A methionine on a helix of bacterial transposon Tn3 resolvase offers a hydrophobic patch among charged neighbors. This site is the target of an antibody Fv, and residues are numbered sequentially along each chain.

Target sequence: MRLFGYARVSTSQQSLDLQVRALKDAGVKANRIFTDKASGSSTDREGLDLLRMKVEEGDVILVKKLDRLGRDTADMIQLIKEFDAQGVAVRFIDDGISTDGDMGQMVVTALLQS

Starting antibody: VH: QVQLQESGPGLVKPSETLSLTCTVSGFLDSSYPWHWVRQAPGKGLEWLGVILYSGRAYYNTPFTSRLTISVDTSKNQFSLKLSSVTAADTAVYYCARQSSGTFDHWGQGTLVTVSS VL: EIVLTQSPDFQSVTPKEKVTITCRASQSIDDDLHWYQQKPDQSPKLLIKHADELASGIPSRFSGSGSGTDFTLTINSLEAEDAATYYCQQDYDKLITFGQGTKLEIK

Predicted complex (target, then binder):
């Protein structure tokens, strides 16, 4: 099991730096942290794409908060499903939830129903 | 088991575009990254770039202005185009599948010679 | 760019001897270092993944070790069929790189 990190902002480098620090404090190695700083351009998911090149079944992706993984509920659900299909869990530090185990399935279901 | 096969012209004139296709047996699984790697005669391996399931590609720095990688899922193929070629682009070109950061499946390679 | 430097470039070896090939990274890459064997006119073949994991179907005479910047591929009793060129490869950062290669020949 390896730990990876993902951080995303629209404009603020300072907010990005705070997310990166939180991921490092949670035990993610610096070169396992991937970032996106975009406003919907064709490069707004370059960090996420490269993260997908590195992860494998059994790995865990840490994200500071739910809204840092995706831009809206539909986007977040799709990403969670795609990682689940790879056997990759996503854990949200501040929210204290994970897509693996009993609570993870309940969260995914609740997001779909909302 | 996954099998990869490169195809395309073996001879390309200088200044023209080198174009190759990799055919993936059965089904091109979009959950894997697909790569191009080349090897000049008597030289080492050189990574060129990758195409992801999203259709997004990333290229090694020297090739960012000349290289295009694309995918056609309906044909189970991904392709390479390298523009403005010179003799330095003469090499064996390999396609490869990535899993867990490694290249676990390779095509047999195809020699492309750039010559007048 | 992460540069991988292999040593030696070339080695002539006697069967049944122990052979050691090194790969040095220009920065720490943890265990994101992989080894390939390439015989003449063949595609590369994965030998070792993540510094020390033997790939499926690879003989146990091959082993890998190292972490950080210094990595070693070892062949503990060289066979004639091991004459090949060996490459290290990293996937630690966004740009994949290979070492320059180490050619092994049988005396």
């Amino acid at each position: 099991m390896r730990l990876f990190g993902y951080a995303r902002v629209s404009t603020s480098q300072q907010s990005l730096d705070l997310q990166v620090r939180a991921l490092k404090d949670a035990g993610v190695k610096a070169n396992r942290i991937f970032t996106d700083k975009a406003s919907g351009s064709s490069t707004d998911r370059e960090g996420l794409d490269l993260l997908r090149m590195k992860v494998e079944e059994g790995d865990v992706i840490l994200v500071k908060k739910l809204d840092r993984l995706g831009r809206d509920t539909a986007d977040m659900i799709q990403l969670i499903k795609e990682f689940d299909a790879q056997g990759v869990a996503v854990r949200f530090i501040d929210d204290g939830i994970s897509t693996d185990g009993d609570m993870g399935q309940m969260v995914v279901t609740a997001l779909l129903q909302s | 088991q996954v099998q990869l096969q490169e195809s395309g012209p073996g001879l390309v004139k200088p200044s023209e575009t080198l174009s190759l296709t990799c055919t993936v047996s059965g089904f091109l699984d979009s959950s894997y990254p697909w790569h191009w790697v080349r090897q000049a005669p008597g030289k080492g391996l050189e990574w060129l770039g990758v195409i992801l399931y999203s259709g997004r590609a990333y290229y090694n720095t020297p090739f960012t202005s000349r290289l295009t990688i694309s995918v056609d899922t309906s044909k189970n193929q991904f392709s390479l185009k390298l523009s403005s070629v010179t003799a330095a682009d003469t090499a064996v070109y390999y396609c490869a599948r990535q899993s867990s950061g490694t290249f676990d499946h390779w095509g047999q390679g195809t020699l492309v010679t750039v010559s007048s | 760019e992460i540069v991988l430097t292999q040593s030696p470039d070339f080695q002539s070896v006697t069967p049944k001897e122990k052979v050691t090939i090194t790969c040095r990274a220009s920065q720490s890459i943890d265990d994101d270092l992989h080894w390939y064997q390439q015989k003449p006119d063949q595609s590369p073949k994965l030998l070792i993944k993540h510094a020390d994991e033997l790939a499926s179907g690879i003989p146990s005479r091959f082993s890998g070790s190292g972490s950080g910047t210094d990595f070693t591929l070892t062949i503990n009793s060289l066979e004639a069929e091991d004459a090949a060129t060996y490459y290290c490869q990293q996937d630690y950062d966004k740009l994949i790189t290979f070492g320059q290669g180490t050619k092994l020949e049988i005396k």

All structures and binding outcomes described here are computed predictions, not measurements. Each variant is built from and compared with the template, the best design so far.

## Variant 1

Q: Heavy-chain Ser31 grazes target Gln86, while light-chain Tyr92 rests against target Asn31 and hydrogen-bonds through its backbone to target Lys54. What do heavy-chain Ser31→Asn and light-chain Tyr92→Asp do together?

A: The pair is predicted to be harmless but no help, so the template stays. The new asparagine still grazes target Gln86, and the aspartate hydrogen-bonds to target Asn31, perhaps offsetting the lost tyrosine contacts.

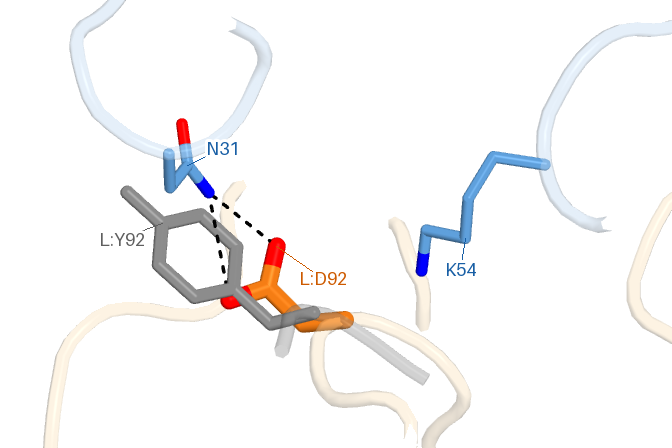
Light-chain Tyr92→Asp, with the old side chain gray, the new one orange, and target Asn31 and Lys54 blue. Throughout, dashed lines are the polar contacts of just the one model drawn; some don't hold up in repeat predictions, and the text doesn't count them.

## Variant 2

Q: Heavy-chain Arg56 forms a salt bridge with target Asp49 and hydrogen-bonds to the target's Ser42 backbone; light-chain Lys94 brushes target Leu50. What follows from heavy-chain Arg56→Thr plus light-chain Lys94→Glu?

A: This variant underperforms badly in silico and cannot be placed reliably on the target. Both substitutions remove positive charge near an acidic stretch of helix, a plausible cause, though their effects cannot be separated.

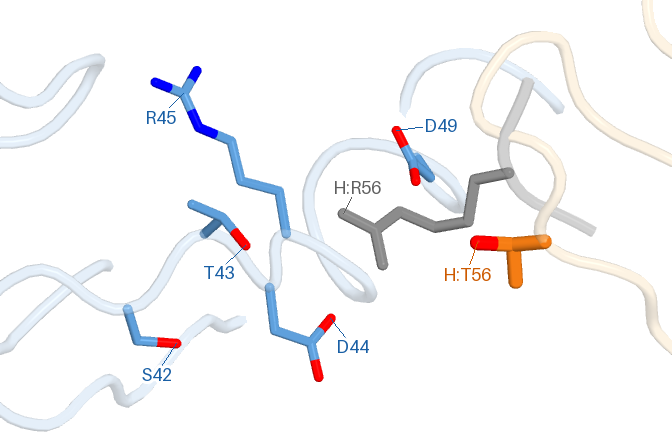
Heavy-chain Arg56→Thr near target Ser42, Arg45 and Asp49.

## Variant 3

Q: Heavy-chain Leu52 lies against target Asp49 and Met53. How does Leu52→Tyr fare?

A: It is computed to be highly unfavorable. No dependable pose emerges, possibly because the larger, rigid ring does not fit where leucine meets the helix.

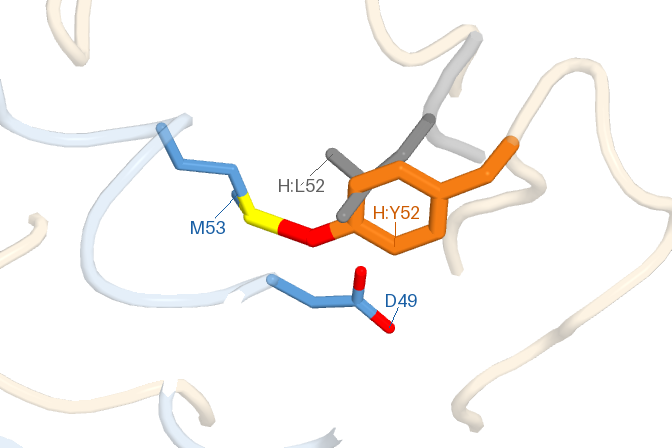
Heavy-chain Leu52→Tyr beside target Asp49 and Met53.

## Variant 4

Q: Light-chain Lys94 makes only glancing contact with target Leu50. Does Lys94→Asn matter?

A: The variant is inferior by the score, and its placement is uncertain. So faint a contact does not explain this, though the lysine's charge may complement nearby target acids.

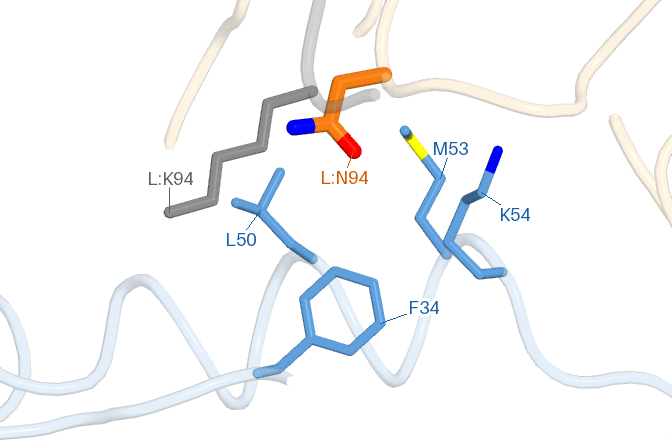
Light-chain Lys94→Asn with target Leu50, Met53 and Lys54.

## Variant 5

Q: Heavy-chain Tyr53 contacts target Arg52 and hydrogen-bonds to Glu82. Heavy-chain Tyr58 covers target Glu46, Asp49 and Leu50, hydrogen-bonding to the aspartate. What happens with Tyr53→His and Tyr58→Phe?

A: The pair is about level by the score and is not kept. The histidine has no stable contact, while the phenylalanine retains target Glu46 and Leu50. The antibody shifts on the target, which may compensate for the missing hydrogen bonds.

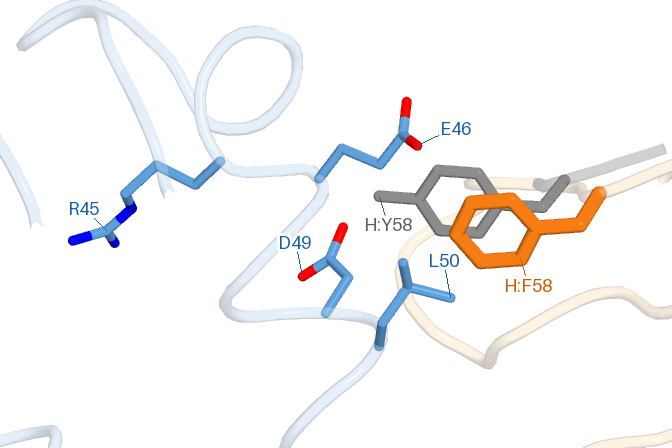
Heavy-chain Tyr58→Phe with target Glu46, Asp49 and Leu50.

## Variant 6

Q: Heavy-chain Ser31 only just reaches target Gln86. What does Ser31→Gly do?

A: It is predicted to be helpful and enters the template. The glycine backbone hydrogen-bonds to target Gln86, and heavy-chain Tyr58 gains contact with target Met53. Without a side chain here, the loop can probably settle more comfortably against the target.

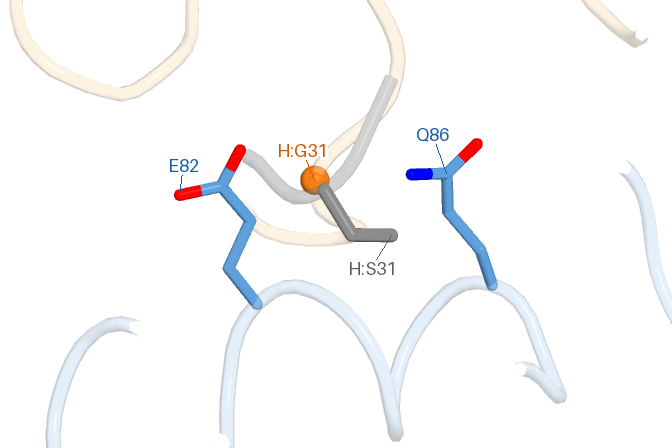
Heavy-chain Ser31→Gly near target Glu82 and Gln86, with the old binder laid onto the new pose.

## Variant 7

Q: Heavy-chain Tyr58 now touches target Met53 and Asp49, still hydrogen-bonding to the latter. How does Tyr58→Phe fare alone?

A: It underperforms the template in silico. The ring stays against target Asp49 without the hydrogen bond, and both it and heavy-chain Leu52 lose target Met53. Heavy-chain Arg56 gains a salt bridge to target Asp44, apparently too little to replace the hydroxyl's bond to the carboxylate.

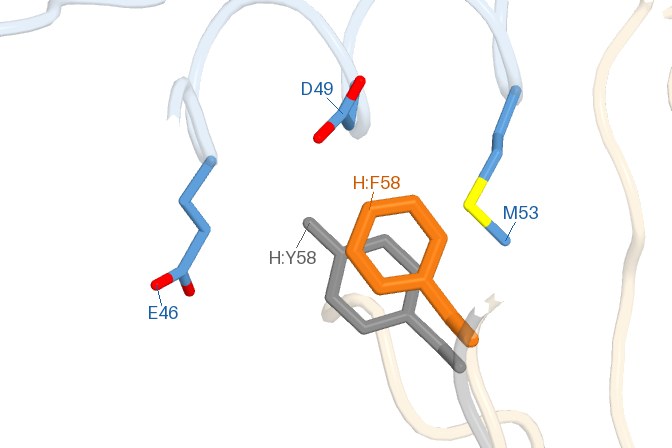
Heavy-chain Tyr58→Phe beside target Glu46, Asp49 and Met53.

## Variant 8

Q: Heavy-chain Ser54, in CDR-H2, skims target Arg52, and heavy-chain Gln98, in CDR-H3, leans on target Met53. What comes of Ser54→Thr with Gln98→Met?

A: Together they are computed to be favorable, and both are carried forward. Each keeps its predecessor's contact. Heavy-chain Tyr53 regains its hydrogen bond to target Glu82, and the backbone bond to target Gln86 passes from heavy-chain Gly31 to Ser30. Heavy-chain Leu52 trades target Met53 for Arg52, while light-chain Lys94 loses its packing with target Glu46. Methionine plausibly suits the hydrophobic patch better than a polar amide, but neither substitution is tested alone.

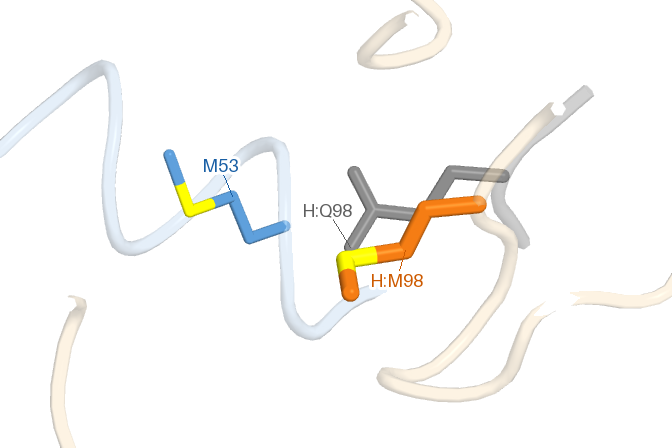
Heavy-chain Gln98→Met next to target Met53.

## Variant 9

Q: Heavy-chain Ser100 hydrogen-bonds to target Arg2 and Glu56, and its backbone pairs with that of target Val55. What is the effect of Ser100→Ile?

A: The substitution is predicted to be very harmful, leaving no trustworthy pose. Isoleucine lacks the hydroxyl, and its branched bulk probably obstructs the close approach of the two backbones.

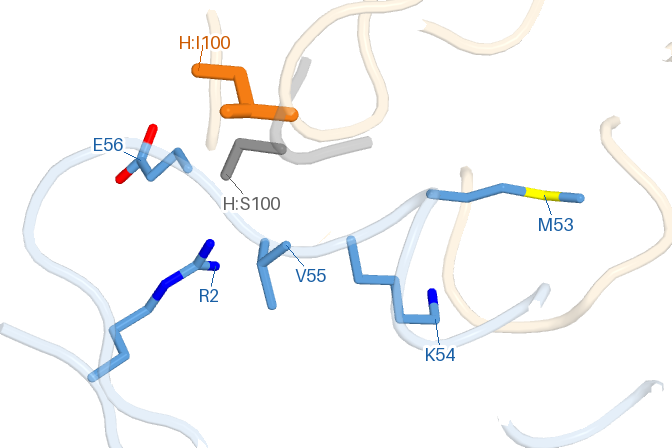
Heavy-chain Ser100→Ile among target Arg2, Val55 and Glu56.

## Variant 10

Q: Heavy-chain Gly31 lightly touches target Arg52, Glu82 and Gln86, while heavy-chain Tyr53 hydrogen-bonds to target Gln78 and Glu82. How do Gly31→Thr and Tyr53→Lys perform together?

A: By the score, the pair is inferior. Threonine presses on target Gln86, which loses its contacts with heavy-chain Ser30 and Tyr32. Lysine lies against target Glu82 but makes neither a salt bridge nor the tyrosine's hydrogen bonds. Either substitution could be responsible.

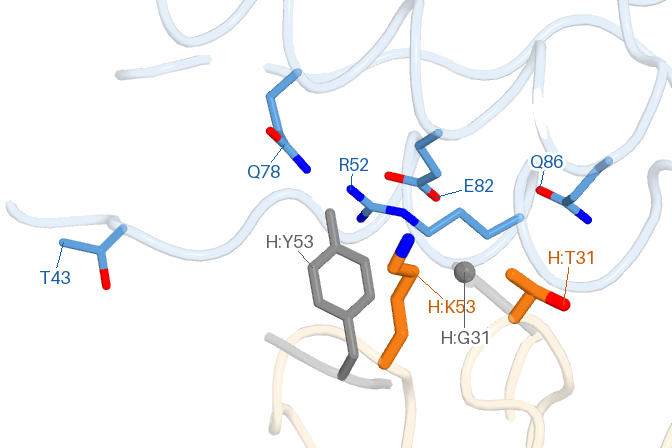
Heavy-chain Gly31→Thr and Tyr53→Lys with target Arg52, Gln78, Glu82 and Gln86.

## Variant 11

Q: In the current template, heavy-chain Tyr58 spans target Glu46, Asp49 and Met53 and hydrogen-bonds to the aspartate. What does Tyr58→Phe do in this setting?

A: Here it is computed to be strongly unfavorable. The ring keeps target Glu46 and Asp49, but the hydrogen bond goes. Heavy-chain Ser30, Leu52 and Arg56 also lose contacts with target Gln86, Arg52 and Arg45, respectively. The hydroxyl seems to steady this particular pose, since its removal is tolerated only in the shifted pose of variant 5.

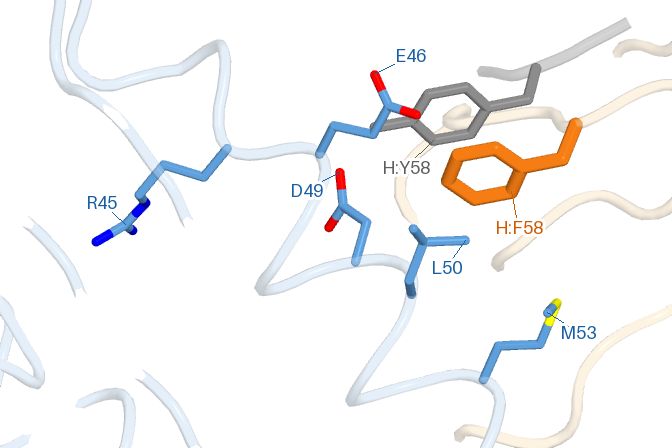
Heavy-chain Tyr58→Phe near target Arg45, Glu46, Asp49 and Met53.

## Variant 12

Q: Heavy-chain Tyr53 sits against target Glu82 and hydrogen-bonds to both it and Gln78. How does Tyr53→Phe compare?

A: In silico, it underperforms. The ring still meets target Glu82, but both hydrogen bonds vanish, as does the one between heavy-chain Ser30 and target Gln86. These polar partners appear to favor a hydroxyl over a bare ring.

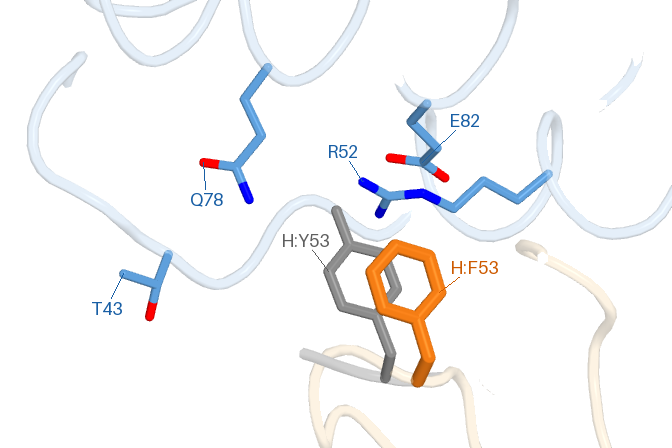
Heavy-chain Tyr53→Phe with target Arg52, Gln78 and Glu82.

## Variant 13

Q: Heavy-chain Gly31 has only marginal contact with target Arg52, Glu82 and Gln86. What does Gly31→Asn bring?

A: It is predicted to be harmful. Like threonine before it, asparagine contacts target Gln86 while heavy-chain Ser30 and Tyr32 lose their hold there. A side chain at this position probably disturbs the loop's fit, which would also explain why exchanging serine for asparagine in variant 1 seems to matter little.

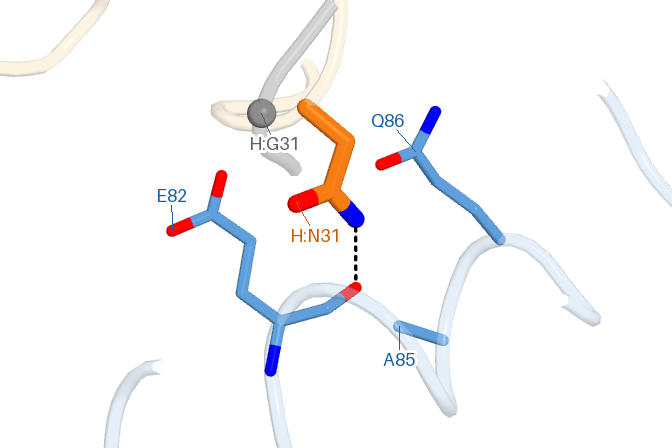
Heavy-chain Gly31→Asn beside target Glu82, Ala85 and Gln86.

## Variant 14

Q: Light-chain Ile96, in CDR-L3, has no consistent contact with the target. What happens with Ile96→Tyr?

A: This variant outperforms the template in silico and replaces it. The tyrosine reaches target Met53, although hydrogen bonds are lost between heavy-chain Ser100 and target Glu56 and between light-chain His50 and target Arg2. Aromatic rings pair well with methionine's polarizable sulfur, and covering this side chain likely outweighs those losses.

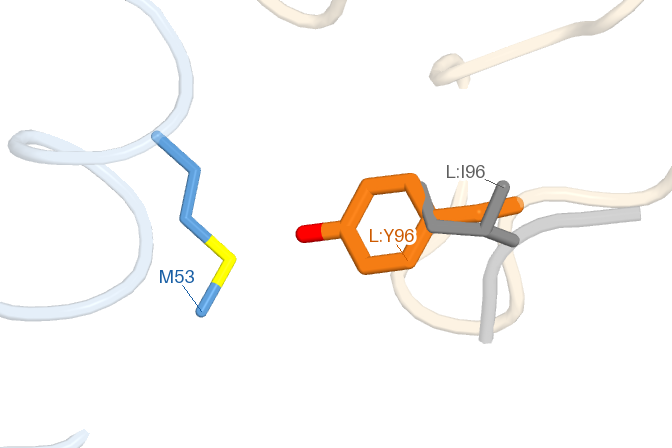
Light-chain Ile96→Tyr next to target Met53.

## Variant 15

Q: Heavy-chain Ser30 hydrogen-bonds through its backbone to target Gln86. Does Ser30→Asn change anything?

A: It is computed to be roughly neutral, and the template stands. Asparagine makes the same backbone bond, which presumably depends little on the side chain.

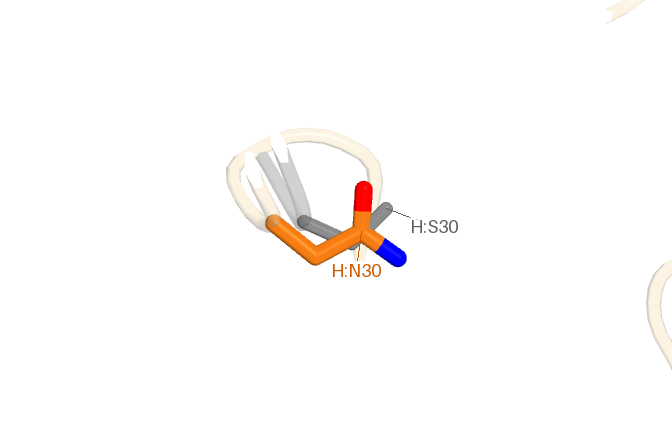
Heavy-chain Ser30→Asn, with no target residue close enough to be drawn.

## The resulting design

The best design is variant 14, carrying heavy-chain Ser31→Gly, Ser54→Thr and Gln98→Met with light-chain Ile96→Tyr. It is far superior to the start by the score, and its interface is predicted with moderate confidence.

Final antibody: VH: QVQLQESGPGLVKPSETLSLTCTVSGFLDSGYPWHWVRQAPGKGLEWLGVILYTGRAYYNTPFTSRLTISVDTSKNQFSLKLSSVTAADTAVYYCARMSSGTFDHWGQGTLVTVSS VL: EIVLTQSPDFQSVTPKEKVTITCRASQSIDDDLHWYQQKPDQSPKLLIKHADELASGIPSRFSGSGSGTDFTLTINSLEAEDAATYYCQQDYDKLYTFGQGTKLEIK

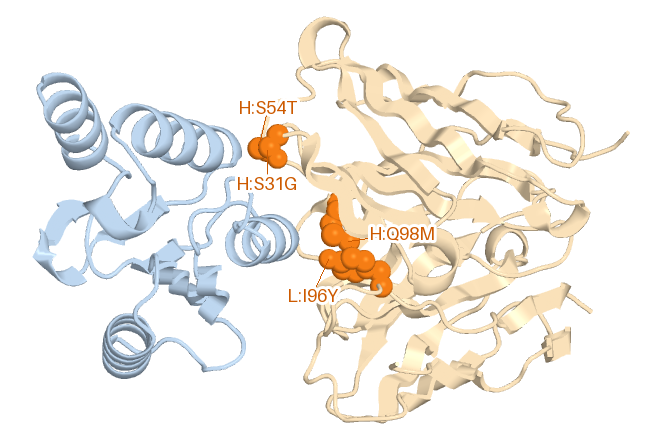
The whole final complex, with the target pale blue, the binder pale orange, and side chains that differ from the start as orange spheres.

## What this target wants

The predictions favor hydrophobic and aromatic side chains around target Met53, supplied here by heavy-chain Pro33, Val50 and Met98 and light-chain Tyr96. Around that patch they favor tyrosine hydroxyls: heavy-chain Tyr58 for target Asp49, and heavy-chain Tyr53 for target Gln78 and Glu82.

Complementary charge also appears to count, with heavy-chain Arg56 bridging to target Asp49 and light-chain Lys94 to target Glu46. Light-chain Asp91 and Lys49 pair with target Lys54 and Glu56, respectively, though no variant tests them. Where the loops approach closely, small residues are favored: glycine at heavy-chain position 31 and serine at heavy-chain position 100.

The predictions argue against a bulky ring in place of heavy-chain Leu52, larger side chains at those two small positions, removing either heavy-chain tyrosine hydroxyl in this pose, and stripping positive charge from the surface facing target Glu46 and Asp49.